The target is a PRD domain-containing protein from Paenibacillus.

Target sequence: MLSKRIELMYASQQMDSQTYEQLPSLLEDIEQKLGVKLEDDNAGAFVTHLIKAIQRTKEGRAIVEDPTVIELTKEKRKLFDWGMDCLRPYTSDPQTIEGEVVYLVAYFEMILGEEFTC

Starting nanobody, numbered sequentially along the chain: QVQLQESGGGLVQAGGSLRLSCAVSGSGFRIGIVGWYRQAPGKQREFVASIFSDGRTKYRDSVKGRFTISRDNAKNTVYLQMNSLKPEDTAVYYCNALTEDTRDPGTTRYYWGQGTQVTVSS

Co-folded model of the target and the binder:
Amino acid sequence: MLSKRIELMYASQQMDSQTYEQLPSLLEDIEQKLGVKLEDDNAGAFVTHLIKAIQRTKEGRAIVEDPTVIELTKEKRKLFDWGMDCLRPYTSDPQTIEGEVVYLVAYFEMILGEEFTC
Amino acid sequence: QVQLQESGGGLVQAGGSLRLSCAVSGSGFRIGIVGWYRQAPGKQREFVASIFSDGRTKYRDSVKGRFTISRDNAKNTVYLQMNSLKPEDTAVYYCNALTEDTRDPGTTRYYWGQGTQVTVSS
């Protein structure tokens, strides 16, 4: 259950109360964009990663990634924009989160379960 | 922690075939995606093919029908069978892998190999 995963992460202090309160709306938005119901078996690792990515972003320590990987990821424009939307509220400088978005896009592709091209 | 080793490159005549291998070694990780990319001199690195942990495959349009990506889980190795090669396929071919740390869920990283040269002569 995603809800059990989220409660355990909150109880173990892996997210702050603001993130905990905002997460259900964020996940619902992602479900609408992907057209897929998020459950623990298809999205558990993604939700764990997203929570940690939000916390890193809020703390100014977003993952820095190889520029080549970032540019390759941007070719998947729709997915890249969706990943940016997830994290943009948590930073004043969107360029600093592009490395994080690389990993969100990878998870979106794994969740979609089919050939997806931008 | 994770290491990728490409092999199988070389010089081949147009119309020929090559099979590239990407051996993934290390411990403490789960592989989500393995992909092949290529870079010709003076050009940006570009996507060629990928295989997901659930067996789905994706291909660049220009290689569909000529290239086949596959994997052997027992050997932790991913293959790129390249048939009907053209001079335009000449490049250094890189594999990469998206991995997740099995002891720290949600910790994922891309790893790259060092590349293998493929040269297709006309």

All structures and binding effects described here are computed predictions, not measurements.

## Variant 1: K58S and T108L

According to the model, K58S with T108L likely diminishes binding. In the starting design, which is the first parent sequence, Lys58 in CDR2 forms a salt bridge with target Glu109 and rests against Glu115. Thr108 in CDR3 lies against target Tyr103 and Tyr107. Serine gives up the charge and leucine adds hydrophobic bulk, but the variant has no reliable docked structure to show which matters.

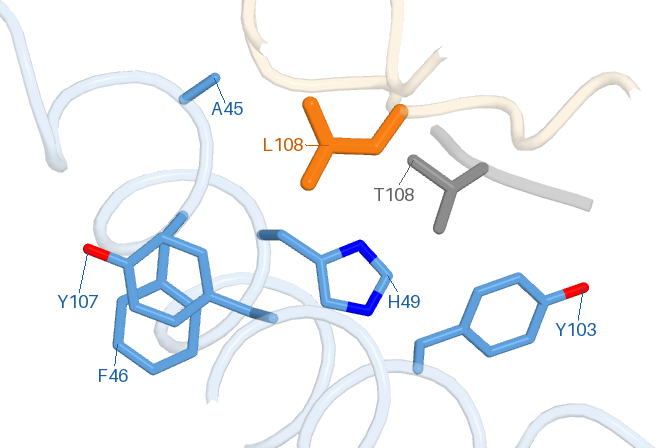
T108L near target His49, Tyr103 and Tyr107, with the old side chain gray, the new one orange and target residues blue. Dashes in these pictures mark polar contacts in a single prediction; some don't hold up in repeat predictions, and the text doesn't count them.

## Variant 2: D104N and G106H

Together, D104N and G106H fall far below the parent sequence in predicted binding. Both sit in CDR3, where Asp104 pairs with target Lys52 and the Gly106 backbone hydrogen-bonds to target His49. Neutral asparagine cannot form a salt bridge, and histidine may restrict a backbone that glycine leaves flexible. The model cannot place this variant with confidence.

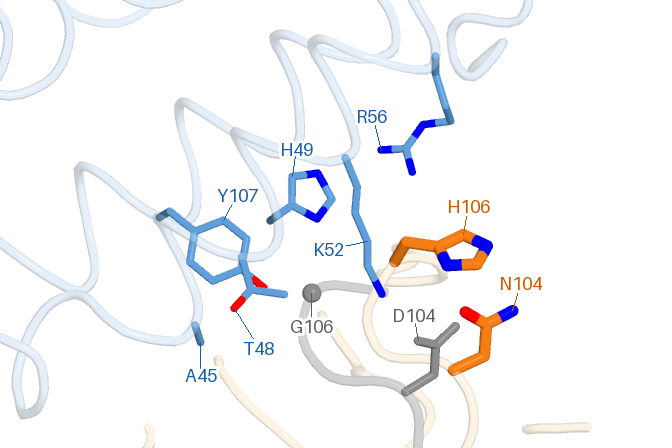
D104N and G106H near target His49 and Lys52.

## Variant 3: T57I and R109L

With T57I and R109L, predicted binding goes down. The binder's Thr57 in CDR2 makes no lasting target contact, and its Arg109 in CDR3 only grazes target Ile63 and Tyr103. The variant's placement is uncertain, and such sparse contacts do not explain the loss.

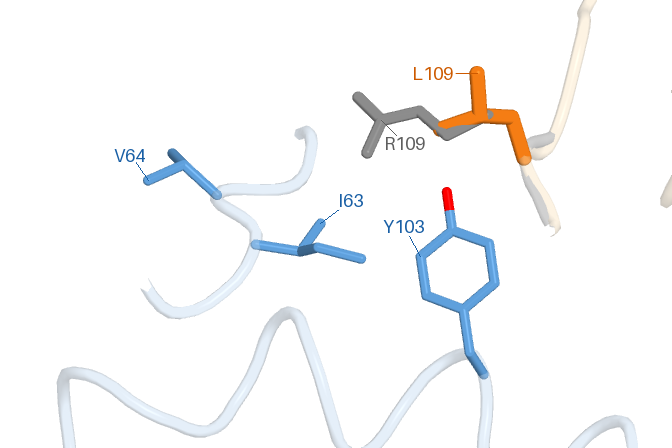
R109L near target Ile63, Val64 and Tyr103.

## Variant 4: D104W and R109F

Given D104W and R109F, the model expects greatly diminished binding. Large aromatic rings replace two charged CDR3 side chains, and no dependable complex emerges. As in variant 2, the acid that pairs with target Lys52 is gone, suggesting that this salt bridge matters, although the second mutation may contribute each time.

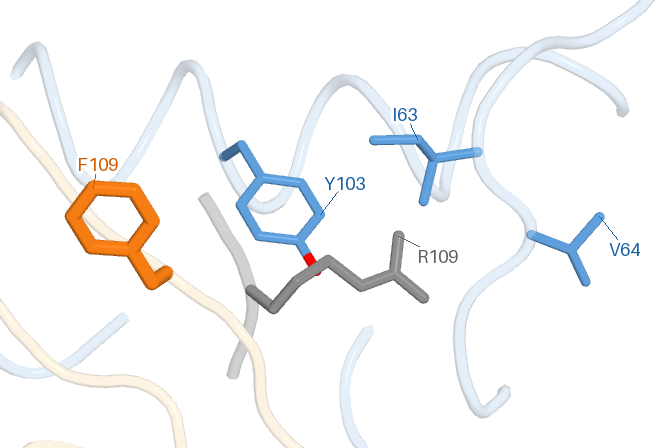
R109F near target Ile63, Val64 and Tyr103.

## Variant 5: R56L and G106I

When R56L and G106I enter the parent sequence, predicted binding is much weakened. The binder's Arg56 in CDR2 hydrogen-bonds to the backbone of target Glu109 and Met110 and lies along Gly113 and Glu114. Arginine suits the exposed carbonyls near a helix end, whereas leucine's side chain cannot donate hydrogen bonds. Isoleucine may also crowd CDR3 beside target His49, though the docking is unresolved.

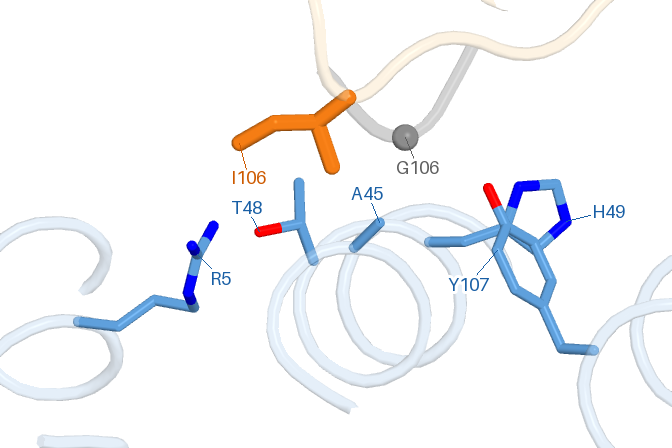
G106I laid onto the parent's pose, near target Thr48, His49 and Tyr107.

## Variant 6: E100W and T108Y

The model indicates that E100W with T108Y likely reduces binding sharply. Glu100 in CDR3 only brushes target Ala45 and Tyr107, while binder Thr108 already sits against target Tyr103 and Tyr107. The new rings may need more room than this surface offers, but there is no trustworthy complex to confirm it.

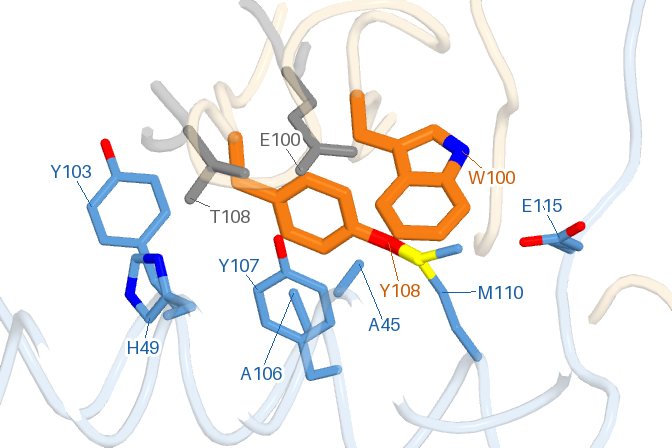
E100W and T108Y near target Ala45, Tyr103 and Tyr107.

## Variant 7: F52L and Y110N

The pair F52L and Y110N heavily underperforms the parent sequence in the prediction. Phe52 in CDR2 covers target Glu109 and Met110. Tyr110 in CDR3 nestles against target Val69, Val102 and Tyr103, with a backbone hydrogen bond to Tyr103. The variant finds no settled position, plausibly because smaller side chains leave this largely hydrophobic surface poorly covered.

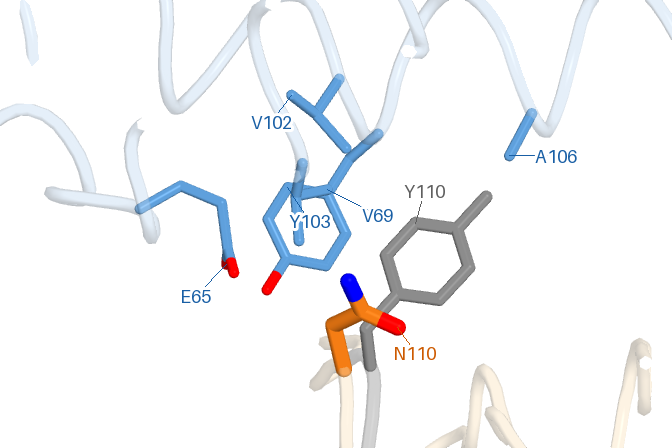
Y110N near target Val69, Val102 and Tyr103.

## Variant 8: R56M and R109S

For R56M with R109S, computed binding drops steeply. Methionine keeps much of the reach of binder Arg56 but cannot supply its hydrogen bonds to the target backbone, so length alone may be insufficient. The docking is uncertain, and serine's removal of the lightly contacting binder Arg109 could also contribute.

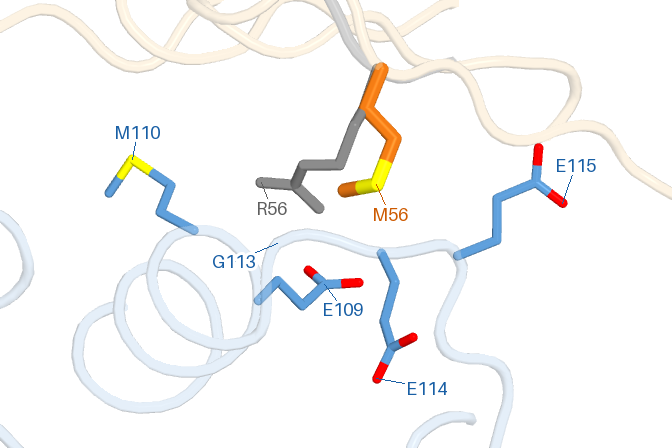
R56M laid onto the parent's pose, near target Glu109, Met110 and Gly113.

## Variant 9: G32L and T108H

Given G32L and T108H, the expected binding is far weaker. Gly32 in CDR1 makes only glancing contact with target Met110, and leucine could alter that loop's shape. Histidine replaces Thr108 with a polar ring that may fit poorly against target Tyr103 and Tyr107. Without a credible complex, both explanations are tentative.

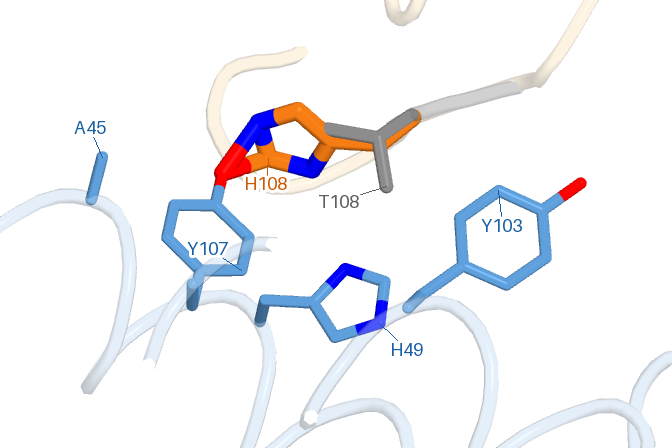
T108H near target His49, Tyr103 and Tyr107.

## Variant 10: I33L and R56S

Introducing I33L and R56S greatly weakens predicted binding. Ile33 in CDR1 presses against target Ala106 and Met110, and leucine keeps its hydrophobicity with different branching. Serine is probably too short to reach the target backbone as binder Arg56 does. Like the earlier variants lacking that arginine, this one docks unreliably.

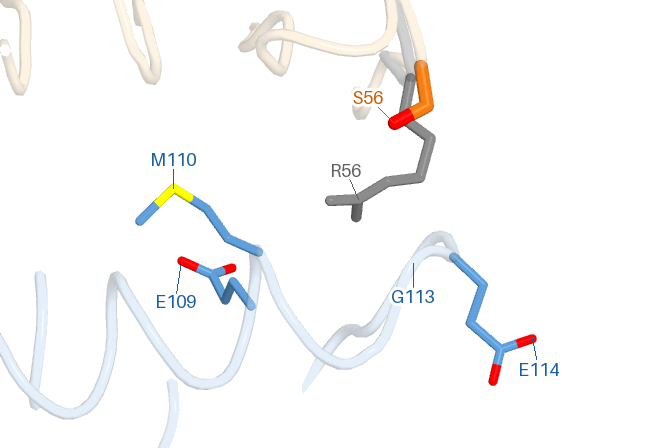
R56S laid onto the parent's pose, near target Glu109, Met110 and Gly113.

## Variant 11: G106Y and R109E

From what the model says, G106Y with R109E likely impairs binding severely. Tyrosine adds a large ring where the binder backbone approaches target His49, and glutamate reverses a charge near target Ile63 and Tyr103. No convincing complex results. The repeated losses hint that CDR3 needs Gly106, though it has never been changed alone.

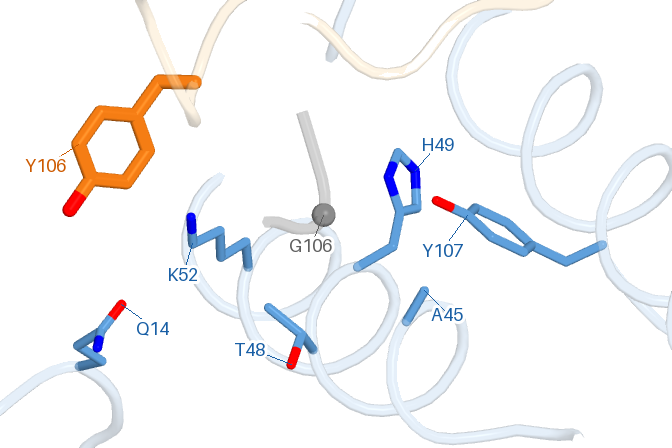
G106Y laid onto the parent's pose, near target Thr48, His49 and Lys52.

## Variant 12: I33V and K58P

The combination of I33V and K58P trails the parent sequence in predicted binding. The shorter binder Val33 loses isoleucine's contacts with target Ala106 and Met110. Binder Pro58 still touches target Glu115 but cannot form lysine's salt bridge with Glu109. Giving up these interactions with nothing in return probably explains the decline.

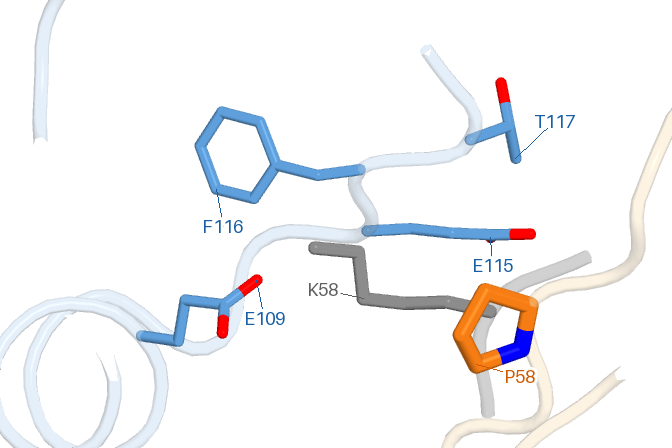
K58P near target Glu109, Glu115 and Thr117.

## Variant 13: T107R and T108L

With T107R and T108L, predicted binding rises substantially. In CDR3, Thr107 only grazes target Lys52, and its arginine replacement lightly touches target Ile63 and Tyr107 instead. Leu108 keeps threonine's contacts with target Tyr103 and Tyr107 and also reaches Met110, although binder Ile33 loses its packing against target Ala106.

Leucine plausibly fills this hydrophobic patch better. However, T108L also appears in the losing variant 1, so the gain belongs to the pair. Both mutations are carried into the new parent sequence.

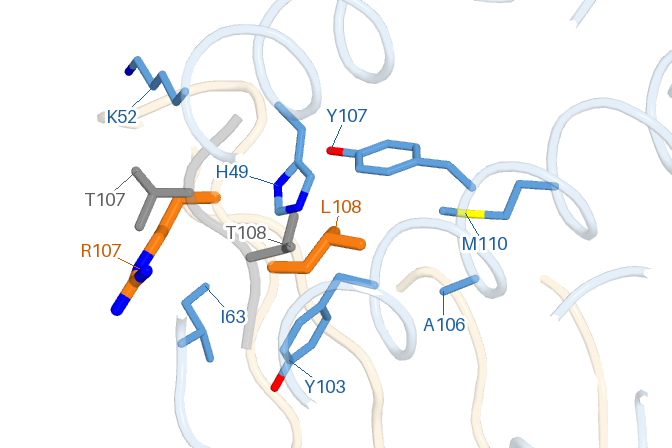
T107R and T108L near target Ile63, Tyr103, Tyr107 and Met110.

## Variant 14: G106V and Y110Q

Given G106V and Y110Q, the model expects much poorer binding than for the updated parent. Branched valine replaces the glycine that hydrogen-bonds to target His49, and polar glutamine replaces the ring lying against target Val69, Val102 and Tyr103. The placement is doubtful, but the result fits the earlier losses at both CDR3 positions.

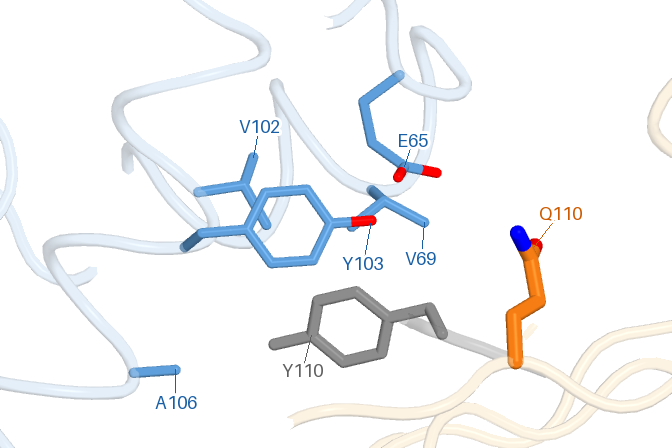
Y110Q near target Val69, Val102 and Tyr103.

## Variant 15: L108F and R109Y

When L108F and R109Y are introduced, computed binding weakens greatly, and the complex is poorly defined. Phenylalanine is hydrophobic like binder Leu108, but its rigid ring may not fit among target Tyr103, Tyr107 and Met110. Binder Arg109 only skims target Tyr103, so contacts do not explain why variants replacing it keep losing.

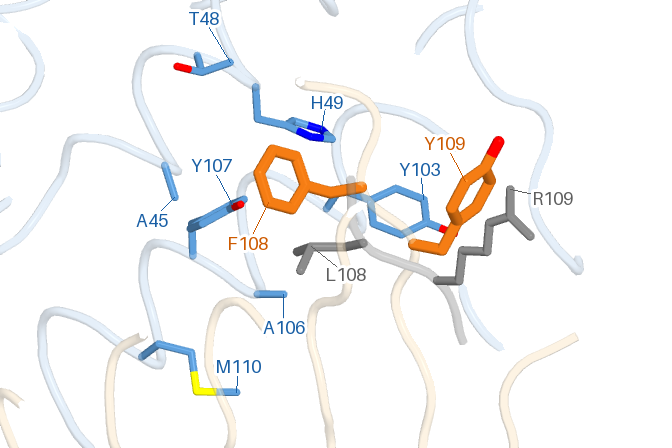
L108F and R109Y near target Tyr103, Tyr107 and Met110.

## Variant 16: I33K and K58S

According to the model, I33K with K58S likely enhances binding greatly. In this parent, binder Ile33 has only marginal contact with target Glu109. Lys33 forms salt bridges with target Glu109 and Glu115, despite lying near the like charge of target Lys76. Binder Ser58 gives up the old bridge to Glu109 but rests on Glu115 and hydrogen-bonds to its backbone.

Elsewhere, framework Tyr37 gains a hydrogen bond to target Glu115, framework Phe47 meets target Thr117, and binder Phe52 gains packing against target Met110. The positive charge effectively moves from CDR2 to CDR1, which may explain why K58S is accommodated here but accompanies a loss in variant 1. Both mutations join the parent sequence.

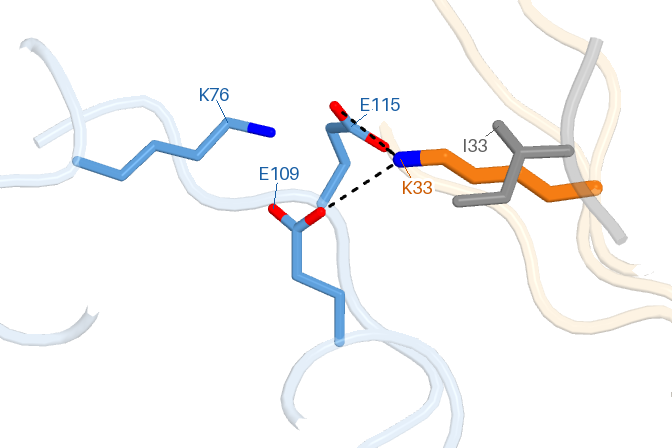
I33K near target Lys76, Glu109 and Glu115.

## Variant 17: P105T and L108H

Against the new parent sequence, P105T with L108H performs far worse in the prediction. In CDR3, Pro105 lightly touches target Thr48 and Lys52, whereas threonine settles against Ala45. Binder His108 hydrogen-bonds to target Tyr107 and still contacts Met110, but loses leucine's packing with Tyr103. Binder Arg107 also slips off target Ile63. The added hydrogen bond apparently cannot offset lost packing and perhaps a looser loop.

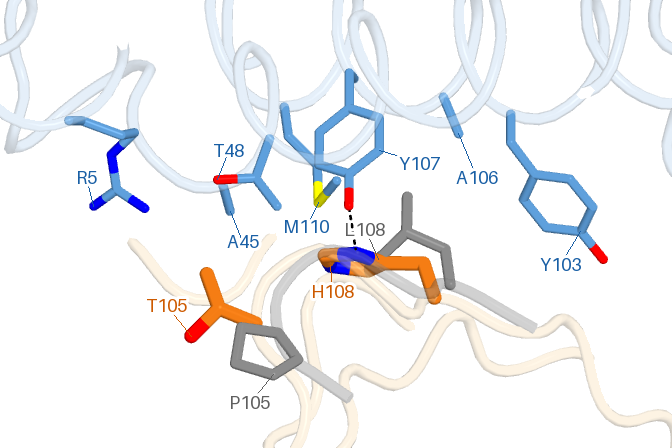
P105T and L108H near target Ala45, Tyr103, Tyr107 and Met110.

## Variant 18: S50V and L108D

For S50V with L108D, predicted binding goes down. Ser50 in CDR2 hydrogen-bonds to target Glu115, which valine, lacking a hydroxyl, only grazes. Binder Asp108 hydrogen-bonds to target His49 and Tyr107 and stays against Tyr103, but no longer reaches Met110.

Binder Ser58 gains contact with target Glu114, and the Pro105 backbone bonds to target Lys52. The binder's Gly106 trades a backbone hydrogen bond to target Tyr107 for one to target Arg56. These gains may not repay the lost serine bond and the cost of placing a charge in a hydrophobic patch.

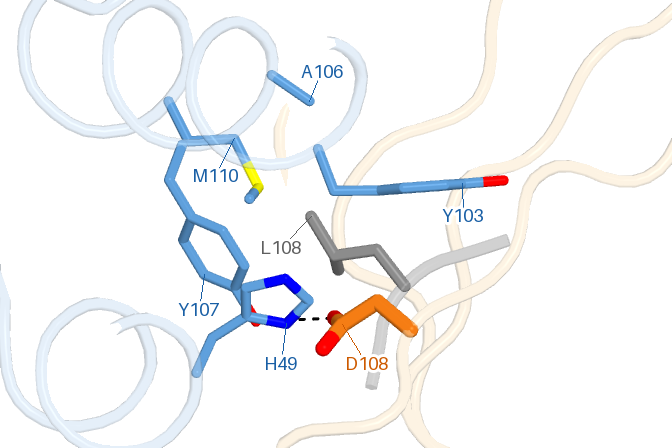
L108D near target His49, Tyr103, Tyr107 and Met110.

## The resulting design

Variant 16 is the best design overall, carrying I33K, K58S, T107R and T108L. Its predicted binding is far better than that of the starting nanobody, and its interface is modelled with confidence.

Final sequence: QVQLQESGGGLVQAGGSLRLSCAVSGSGFRIGKVGWYRQAPGKQREFVASIFSDGRTSYRDSVKGRFTISRDNAKNTVYLQMNSLKPEDTAVYYCNALTEDTRDPGRLRYYWGQGTQVTVSS

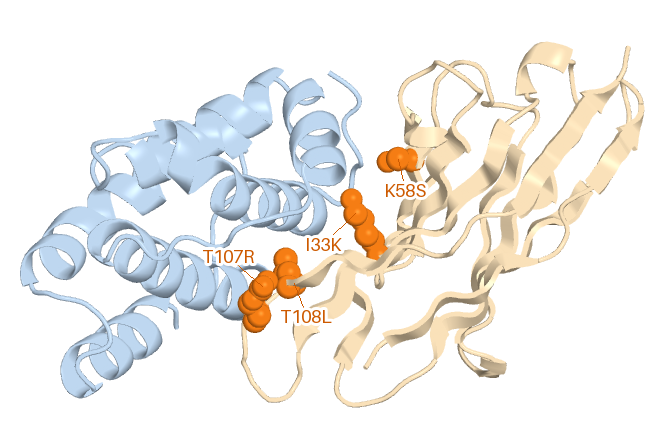
The whole final complex, with the target pale blue, the binder pale orange and side chains that differ from the start as orange spheres.

## What the target wants

Because the mutations come in pairs, preferences at single positions are inferences. On the helical surface formed by target Val69, Leu72, Val102, Tyr103, Ala106, Tyr107 and Met110, the predictions favor well-fitted hydrophobic side chains. The binder supplies leucines at 98 and 108 and the rings of Tyr37, Phe52, Tyr110 and Trp112.

At target Glu109 and the loop around Glu115, they favor positive charge and hydrogen-bond donors. Binder Lys33 bridges the glutamates, while Tyr37, Ser50 and Ser58 bond to Glu115 and Phe47 packs alongside. Binder Arg56 reaches the target backbone, at Leu112 in the final model.

Within CDR3, they favor an acid at 104 for target Lys52, glycine at 106 for backbone bonds to target His49 and Tyr107, and arginine at 107 against target Ile63.

The predictions argue against rings or an acid at binder position 108, polar amides at 110, and replacing Arg56, Asp104 or Gly106. Keeping Arg109 also looks prudent, though its contacts do not show why. Finally, they disfavor removing Lys58 unless another positive side chain, such as Lys33, takes over at target Glu109.